# Nanobody variants against a plasmid stabilization protein

The target is a plasmid stabilization protein from Gammaproteobacteria incertae sedis.

Target sequence: MNHYKAVFSQNAVDGLLEISDYIALDKPVKAGSFVKELTTSLKKTLSIFPYSGKVVENLDLDKEIRIFSHGSYNNYYRVLDGKQTVEVLFIFNASRDIDSLITSL

Starting nanobody, numbered sequentially along the chain: QVQLVETGGGLVQPGGSLRLSCTASGFISLFSELNWVRQAPGKGLEWLSGILTIGGSTYYADSVKGRFTISRDNAKNTLYLQMNSLQPDDTAVYFCAKEDLLRSIGDNPEEQYIWGQGTQVTVSS

The predicted pose of the binder on its target:
Amino acid sequence: MNHYKAVFSQNAVDGLLEISDYIALDKPVKAGSFVKELTTSLKKTLSIFPYSGKVVENLDLDKEIRIFSHGSYNNYYRVLDGKQTVEVLFIFNASRDIDSLITSL
Amino acid sequence: QVQLVETGGGLVQPGGSLRLSCTASGFISLFSELNWVRQAPGKGLEWLSGILTIGGSTYYADSVKGRFTISRDNAKNTLYLQMNSLQPDDTAVYFCAKEDLLRSIGDNPEEQYIWGQGTQVTVSS
């Protein structure tokens, strides 16, 4: 079974910081455990099933972007087959409008 | 680049206590887990405890719950392991290790984990 590695772009890291800061306003201990739970779940699932995320419609056709959801947060990622890698590009709350951010890729 | 140095090991009598320190040289990222791991003579590595850098959540192996306490002093960039009620089978080399939560599973251990050199703990009469 081929396992894909996961990498997080700087935008994804910045998103994790924003999420952890938001959680820490009320529950500082939960901020860290949430990040560990999210990253563990993403790496476990996408290492085996890199194409399991739903394809984002109505975007630039040069690159296929997929969604891995964890709780109320969406991880936007792409699959780099030649490198056996999934690259997490952004992490946002599921309600956020992502059109302008993704078109700047 | 982070380097980890353990201190505080030594000889202690059964039932005694010891506090290990692990000092980091360099910046530890917010999305890390700092861990204590030991290797007893002739045995493999045994994970003991971890603490998350963000939020401070702590985790313990069942074998040490109630006896060992992990803590961190951010101002001194230092990780601690307080070990109480020590018994001869706690004799081991104790390592601190840093895991980067954002690194990929399985490709390069040096990218995923950074290890200290270890400190010897011996529990004997």
């Amino acid at each position: 079974m081929n396992h894909y590695k996961a990498v997080f772009s700087q935008n994804a890291v910045d998103g994790l910081l924003e999420i952890s800061d938001y959680i820490a306003l009320d529950k500082p201990v939960k901020a860290g455990s949430f990040v560990k739970e999210l990253t563990t779940s993403l790496k476990k699932t996408l290492s085996i099933f890199p194409y399991s995320g739903k394809v984002v419609e109505n975007l630039d056709l040069d690159k296929e972007i997929r969604i891995f959801s964890h709780g109320s947060y969406n991880n936007y990622y792409r699959v780099l087959d030649g490198k056996q890698t999934v690259e997490v590009l952004f992490i946002f709350n599921a309600s956020r409008d992502i059109d302008s951010l993704i078109t700047s890729l | 680049q982070v380097q980890l140095v353990e201190t505080g090991g030594g000889l202690v009598q059964p039932g005694g206590s010891l506090r290990l320190s692990c000092t980091a040289s360099g910046f530890i990222s917010l999305f890390s887990e700092l861990n204590w791991v030991r290797q007893a003579p002739g045995k493999g590595l045994e994970w003991l405890s971890g603490i998350l850098t963000i939020g401070g959540s702590t985790y313990y192996a069942d074998s040490v719950k109630g006896r060992f306490t992990i803590s961190r002093d951010n101002a001194k960039n230092t990780l601690y392991l307080q070990m109480n009620s020590l018994q001869p089978d706690d004799t081991a080399v104790y390592f601190c290790a840093k895991e980067d939560l954002l690194r990929s599973i399985g490709d390069n251990p040096e990218e995923q984990y950074i290890w200290g050199q270890g400190t010897q703990v011996t529990v004997s009469s």

All structures and effects described here come from computed predictions and comparisons between them, and none is measured.

## L101V

The L101V swap in the binder's CDR3 is predicted to impair binding relative to the starting design, which remains the baseline. Leu101 rests against target Lys36, and its backbone forms a hydrogen bond with target Lys43. Valine is shorter and branches next to the backbone, so it may lack the reach or distort the loop, but the mutant cannot be placed reliably on the target.

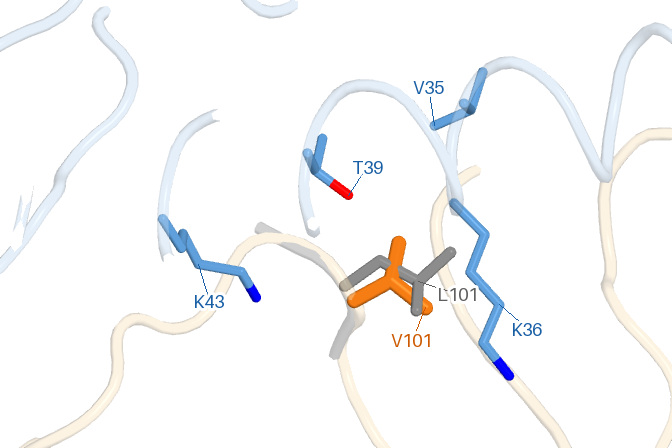
The L101V swap beside target Val35, Lys36, Thr39 and Lys43, with the old side chain in gray, the new one in orange and target residues in blue. Only one of the repeated predictions is pictured each time, with dashes for its possible hydrogen bonds; the text follows the consensus of the predictions, so the two can differ.

## L101Y

With tyrosine at the same position, the mutant is a poorer predicted binder than the baseline, and leucine stays. Its binding geometry is too uncertain to assign contacts. A rigid ring may be harder than leucine to accommodate beside target Lys36.

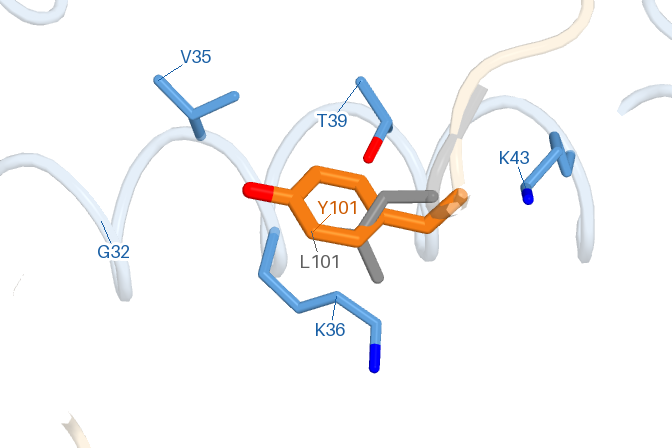
L101Y among target Gly32, Val35, Lys36, Thr39 and Lys43.

## I54V

In CDR2, I54V comes out behind in the prediction and is dropped. Binder Ile54 only grazes target Ser20, Ala31 and Gly32, yet shortening it leaves the complex without a dependable model. Such light contacts do not explain the setback.

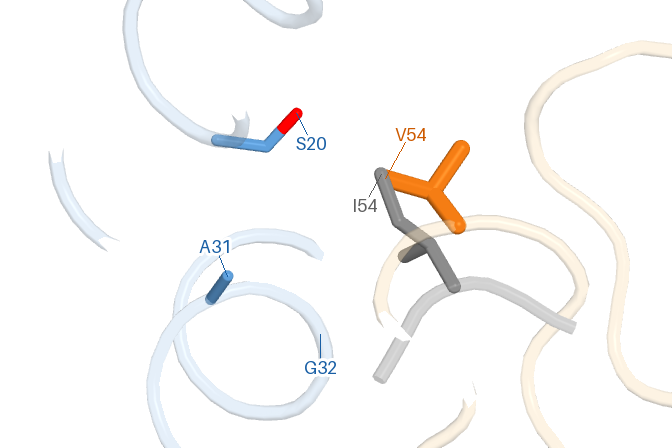
I54V next to target Ser20, Ala31 and Gly32.

## I105E

The CDR3 swap I105E is computed to be favorable, and this mutant becomes the baseline. Ile105 lies against target Lys43, whereas the glutamate makes no persistent contact with the target. A negative charge may suit a surface bearing several lysines, but no direct interaction accounts for the gain.

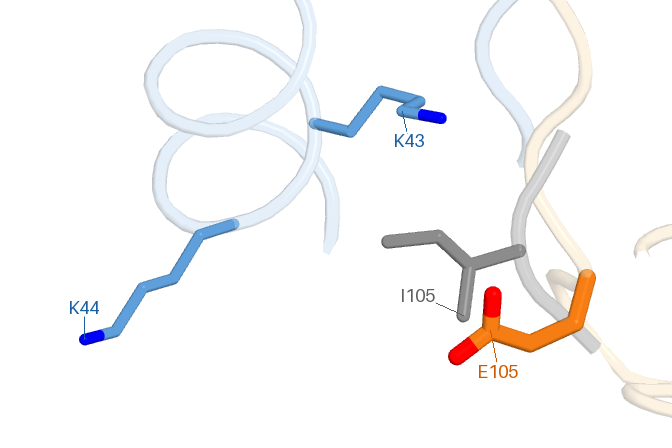
I105E with target Lys43 and Lys44.

## D107E

Further along CDR3, D107E leaves predicted binding essentially unchanged, and aspartate is retained. Neither residue holds a stable contact with the target in this background. The swap preserves the charge and adds only a methylene group, which is consistent with a neutral result.

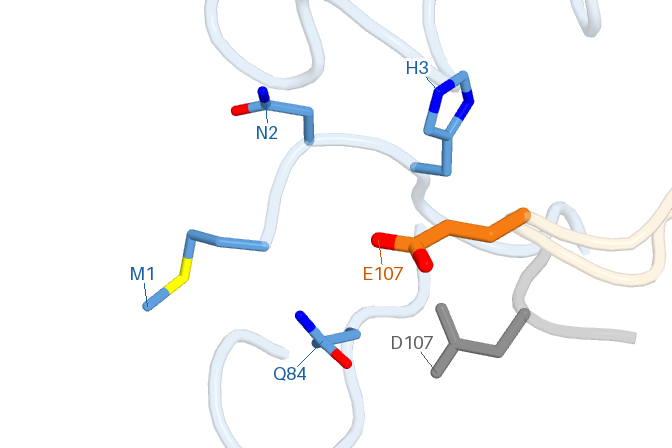
D107E shown with target Met1, Asn2, His3 and Gln84.

## L101W

L101W is predicted to weaken binding and is not carried forward. The tryptophan keeps leucine's contact with target Lys36 and the backbone hydrogen bond to Lys43, and it also covers target Val35 and Thr39. Nearby, binder Leu52 gains contact with target Ser33 and binder Leu102 with Thr39, but binder Phe31 loses its contact with Val35. The indole may be displacing a better-fitting partner, so that covering more surface brings no benefit.

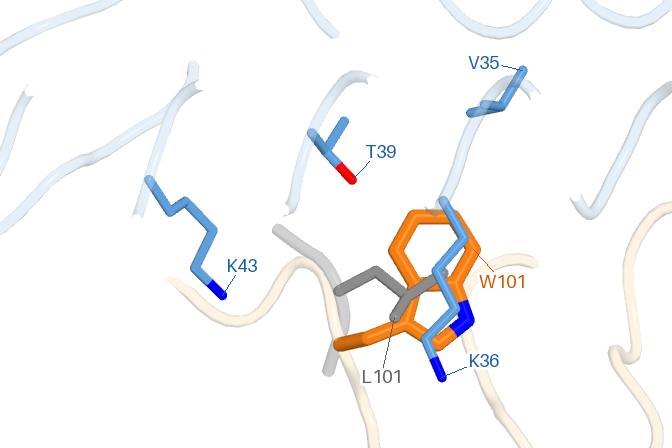
L101W against target Val35, Lys36, Thr39 and Lys43.

## L52D

The L52D mutant, altered in CDR2, falls far behind the baseline in the prediction and is discarded. Leu52 sits against target Gly32 and Lys36, roughly a helical turn apart, while the mutant has no well-defined position on the target. Glycine leaves the helix backbone exposed and lysine has a long hydrocarbon stem, so this patch probably suits a nonpolar side chain. Aspartate would be costly to strip of water there, even beside a positive charge.

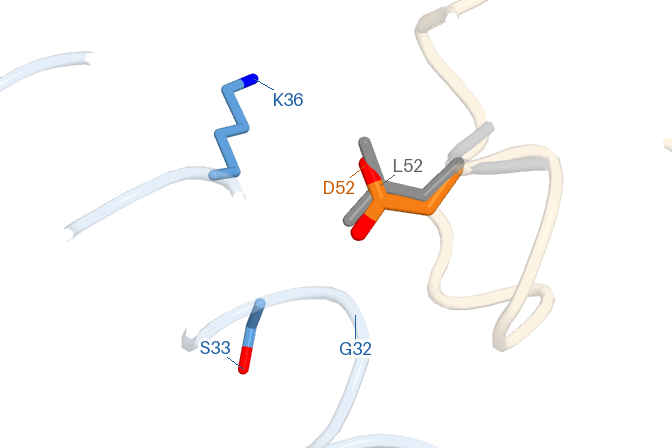
The L52D mutant laid onto the earlier design's pose, with target Gly32, Ser33 and Lys36.

## L101E

Back in CDR3, L101E is computed to be strongly unfavorable, so the baseline stands. Leucine's partners, target Lys36 and Lys43, might seem to invite an acid, but the mutant yields no trustworthy bound arrangement. Together with the valine, tyrosine and tryptophan results, this suggests that both the shape and the nonpolar character of leucine matter.

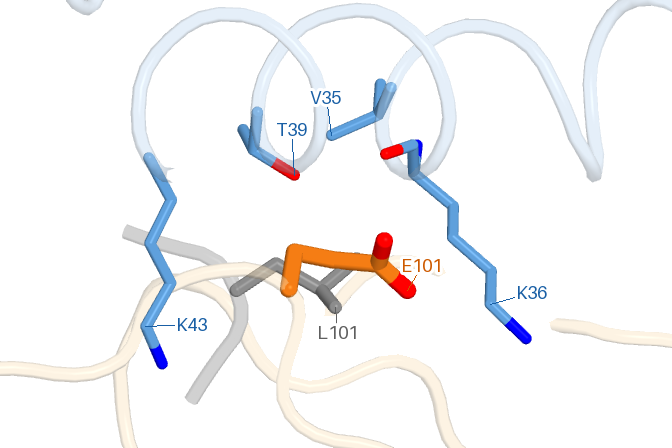
L101E near target Val35, Lys36, Thr39 and Lys43.

## S104W

S104W, in CDR3, is predicted to improve binding and joins I105E in the baseline. Ser104 contacts only Lys5 and Ala6 on a target strand. Tryptophan keeps these and extends to target Phe8 on the strand and Leu42 and Lys43 on the helix. It also forms a hydrogen bond to the backbone of target Tyr4, and its own backbone pairs with that of Ala6.

The backbones of binder Leu101 and Arg103 give up their hydrogen bonds to target Lys43, which now bonds with binder Gln112. The likely source of the gain is the large indole bridging strand and helix, over a hydrophobic surface that serine cannot reach.

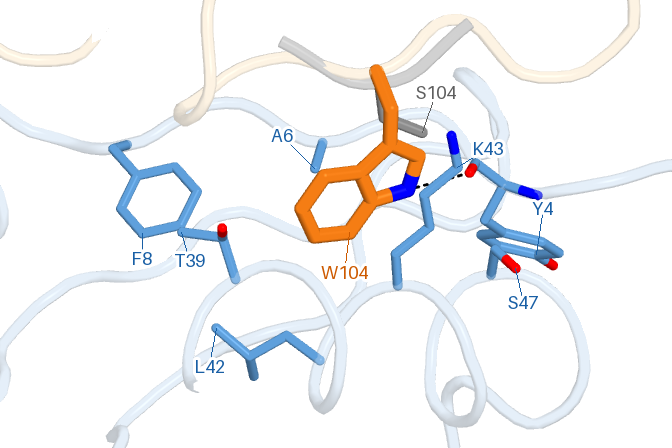
S104W with target residues including Tyr4, Ala6, Phe8, Leu42 and Lys43.

## I54V revisited

On the current baseline, I54V is computed to be neutral and is not adopted. Isoleucine skims target Ser20 and Gly32, while valine settles against Ala31 and Gly32, and binder Leu52 picks up target Ser33. These adjustments bring no net advantage. Since the same swap is unfavorable in the starting design, its cost appears to depend on the rest of the interface.

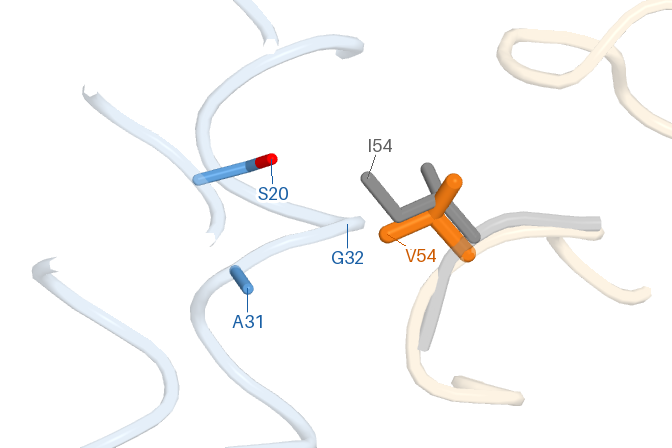
I54V alongside target Ser20, Ala31 and Gly32.

## I54F

The I54F mutant comes out about level in the prediction, so isoleucine remains. Phenylalanine replaces its glancing contacts with closer packing on target Gly32 and Val35, and binder Glu99 gains a salt bridge to target Lys43. There seems to be room for a phenyl ring here, although the added contacts do not raise predicted affinity.

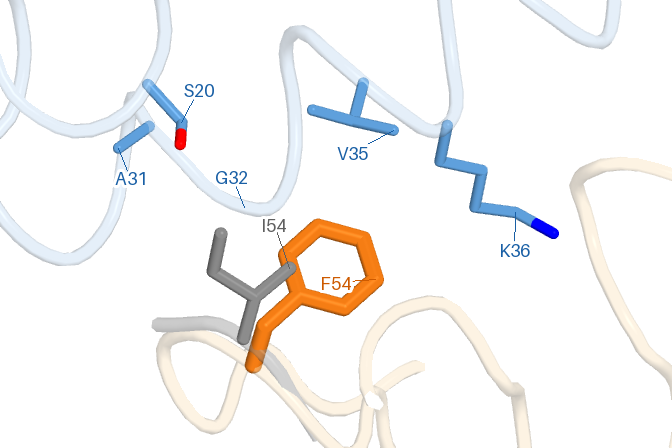
I54F among target Ser20, Ala31, Gly32, Val35 and Lys36.

## G55D

The neighboring CDR2 swap G55D makes little difference to predicted binding, and glycine is kept. Gly55 lies at the fringe of target Pro28, Val29 and Gly32. Aspartate forms a hydrogen bond to the Gly32 backbone, while binder Ser57 loses its bond to the Val29 backbone. The gain and the loss may roughly cancel.

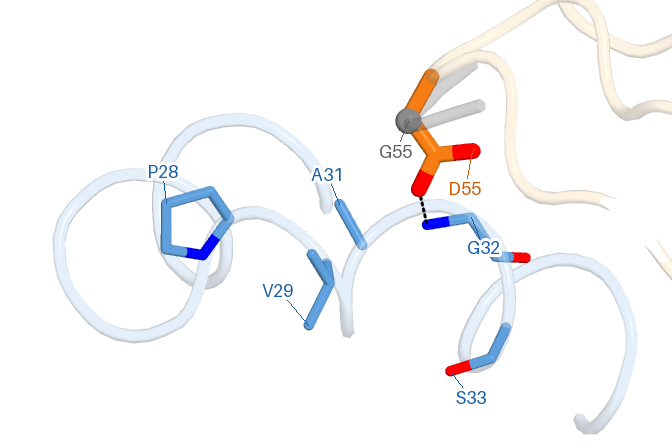
G55D beside target Pro28, Val29, Ala31, Gly32 and Ser33.

## S57N

With S57N in CDR2, the mutant is a much better predicted binder and becomes the baseline. Serine offers only a hydrogen bond to the backbone of target Val29. Asparagine preserves it, adds a bond to target Ser33 and fits closely against Val29 and Gly32. Its amide can both donate and accept hydrogen bonds, and it appears to have the length needed for this stretch of helix.

Contacts also shift elsewhere. Binder Ile54 now engages target Ala31 and Val35, and binder Leu101 moves from target Lys36 to Thr39. Binder Tyr59 loses contact with Lys36, and binder Gln112 loses its bond to target Lys43. Part of the gain may therefore come from a reseating of the nanobody.

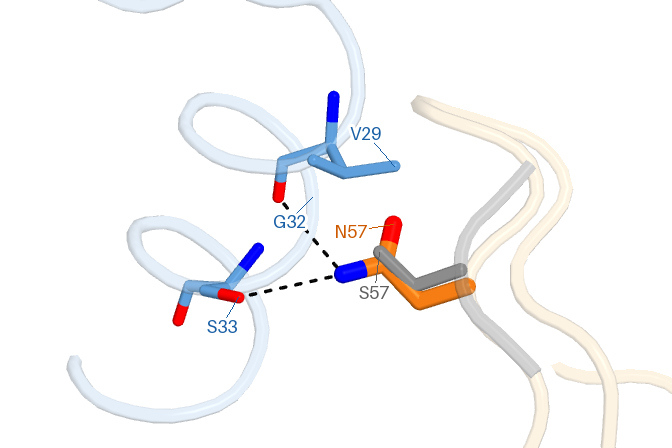
S57N with target Val29, Gly32 and Ser33.

## L101Q

L101Q is predicted to impair binding and is set aside. Where leucine presses on target Thr39, glutamine only brushes Val35, Lys36 and Thr39, and binder Ile54 loses contact with target Ala31. Glutamine is close to leucine in size but polar, which supports the inference that this position needs hydrophobic character as well as a suitable shape.

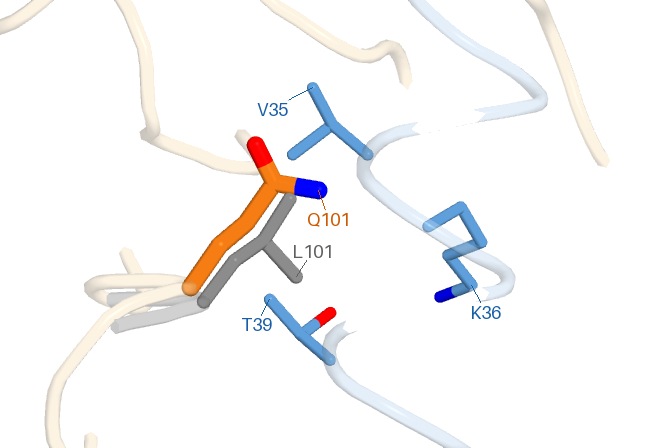
L101Q next to target Val35, Lys36 and Thr39.

## I54W

The prediction puts I54W far behind the baseline, which keeps its isoleucine. Ile54 contacts target Ala31 and Val35, whereas tryptophan lies on Gly32 and Val35 and forms a hydrogen bond with target Ser20. Binder Leu101 and Gln112 regain their contacts with target Lys36 and Lys43, respectively.

The rest of CDR2, however, loosens. Binder Leu52 leaves target Gly32, and binder Asn57 loses its packing on target Val29 and its bond to Ser33. Valine and phenylalanine are tolerated in the preceding baseline, so the larger indole may exceed the available room, or the loop may be less forgiving once Asn57 is present.

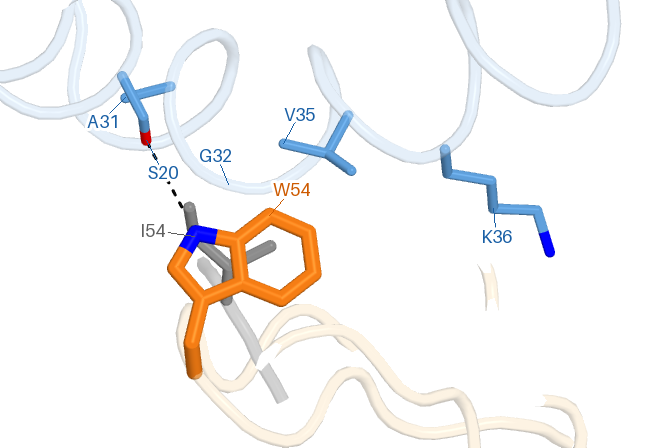
I54W among target Ser20, Ala31, Gly32, Val35 and Lys36.

## N57Y

N57Y is predicted to weaken binding sharply, and asparagine stays. Tyrosine rests on target Val29 and Ser33 but lacks the hydrogen bonds that asparagine makes to them. Binder Tyr59 and Leu101 return to target Lys36, while binder Ile54 parts from target Ala31 and binder Asp107 loses a bond to the backbone of target His3. Comparing serine, asparagine and tyrosine suggests that well-placed polar groups matter more here than bulk.

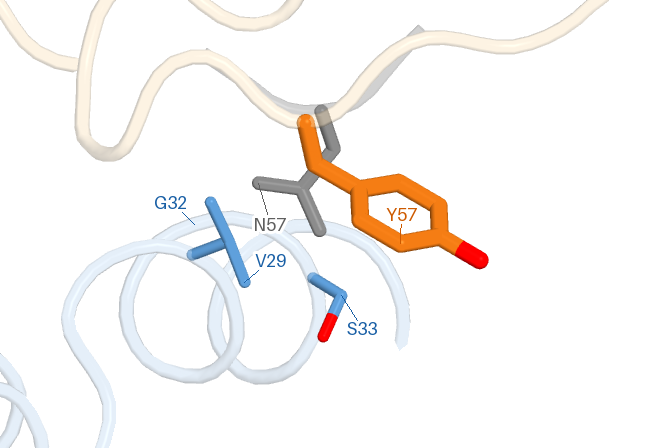
N57Y beside target Val29, Gly32 and Ser33.

## E105I

Restoring the original residue through E105I has no clear effect in the prediction, so the baseline keeps glutamate. Either side chain makes only marginal contact with target Lys5. The earlier advantage of glutamate is thus absent in this background, perhaps because binder Trp104 now dominates how this part of CDR3 sits.

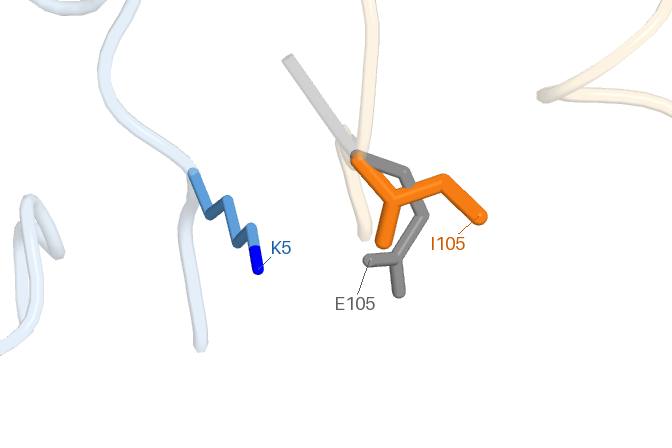
E105I with target Lys5.

## G55D revisited

Made on the current baseline, G55D is computed to be highly unfavorable and is rejected. As before, glycine lightly touches target Pro28, Val29 and Gly32, and aspartate bonds to the Gly32 backbone. This time binder Asn57 loses its contact with Gly32 and its bond to target Ser33, and binder Ile54 loses target Ala31.

New contacts of binder Phe31, Leu101 and Trp104 with target Val13, Lys36 and Leu46, respectively, do not compensate. Aspartate seems to compete with binder residue 57 for the same part of the helix, an even trade with serine there but a costly one with asparagine.

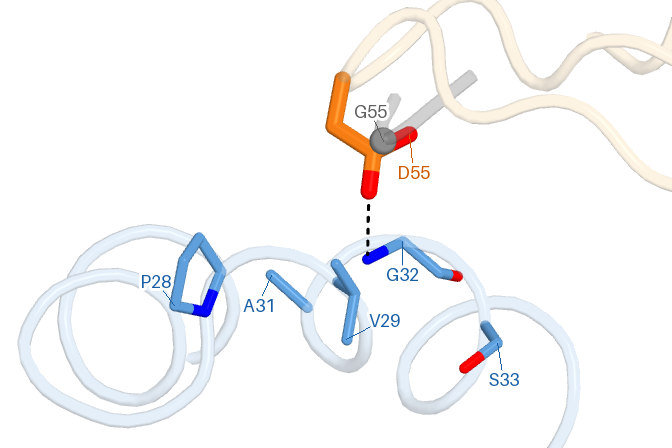
G55D shown with target Pro28, Val29, Ala31, Gly32 and Ser33.

## L30V

In CDR1, L30V gives a predicted binder comparable to the baseline and is not retained. Leucine and valine both make only faint contact with target Leu17, and the return of the bond from binder Gln112 to target Lys43 brings no evident benefit. The result fits a position at the rim of the interface.

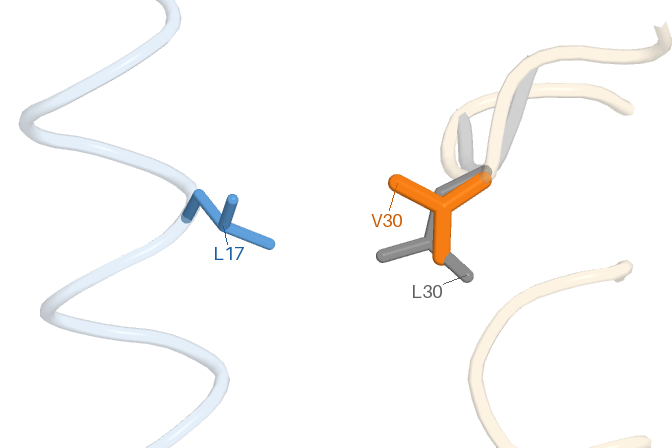
L30V next to target Leu17.

## The resulting design

The best design overall carries S57N, S104W and I105E. It is a far better predicted binder than the starting nanobody, and its interface is modelled with confidence.

Final sequence: QVQLVETGGGLVQPGGSLRLSCTASGFISLFSELNWVRQAPGKGLEWLSGILTIGGNTYYADSVKGRFTISRDNAKNTLYLQMNSLQPDDTAVYFCAKEDLLRWEGDNPEEQYIWGQGTQVTVSS

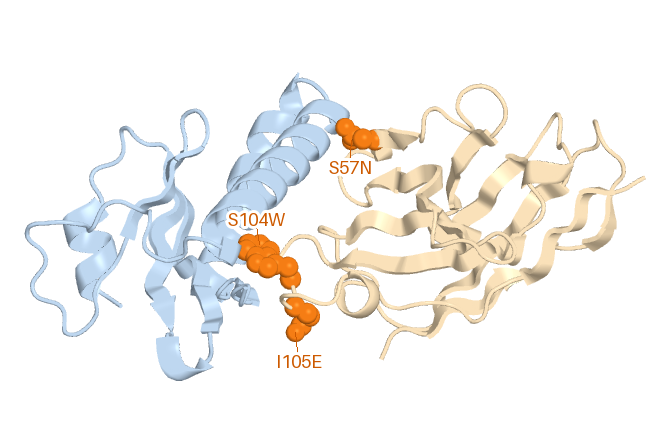
The whole final complex, with the target in pale blue, the binder in pale orange and the side chains that differ from the start as orange spheres.

## What the predictions favor against this target

In CDR3, the predictions favor a large aromatic residue at binder position 104, where tryptophan spans target Ala6, Phe8, Leu42 and Lys43 while its backbone pairs with the strand. Position 101 prefers leucine over every smaller, aromatic, polar or acidic replacement tried. Glutamate at 105 helps in the starting design but is interchangeable with isoleucine in the final one.

In CDR2, they favor a compact hydrogen-bonding side chain at 57, with asparagine engaging target Val29, Gly32 and Ser33. It is supported by nonpolar Leu52, a moderately sized hydrophobic residue at 54 and glycine at 55.

The modelled interface also includes binder Phe31 on target Leu16, Leu17 and Val35, binder Leu102 on target Phe8 and Leu16, and a salt bridge from binder Glu33 to target Lys36, none of which is tested by a swap. Binder Asp107 bonds to target His3, a contact absent from the background in which D107E is neutral.

The predictions argue against acids at binder positions 52 and 101, despite the target lysines nearby. They also disfavor tyrosine at 57 and, once Asn57 is present, tryptophan at 54 or aspartate at 55, whose new hydrogen bonds come at the expense of the asparagine's fit against the helix.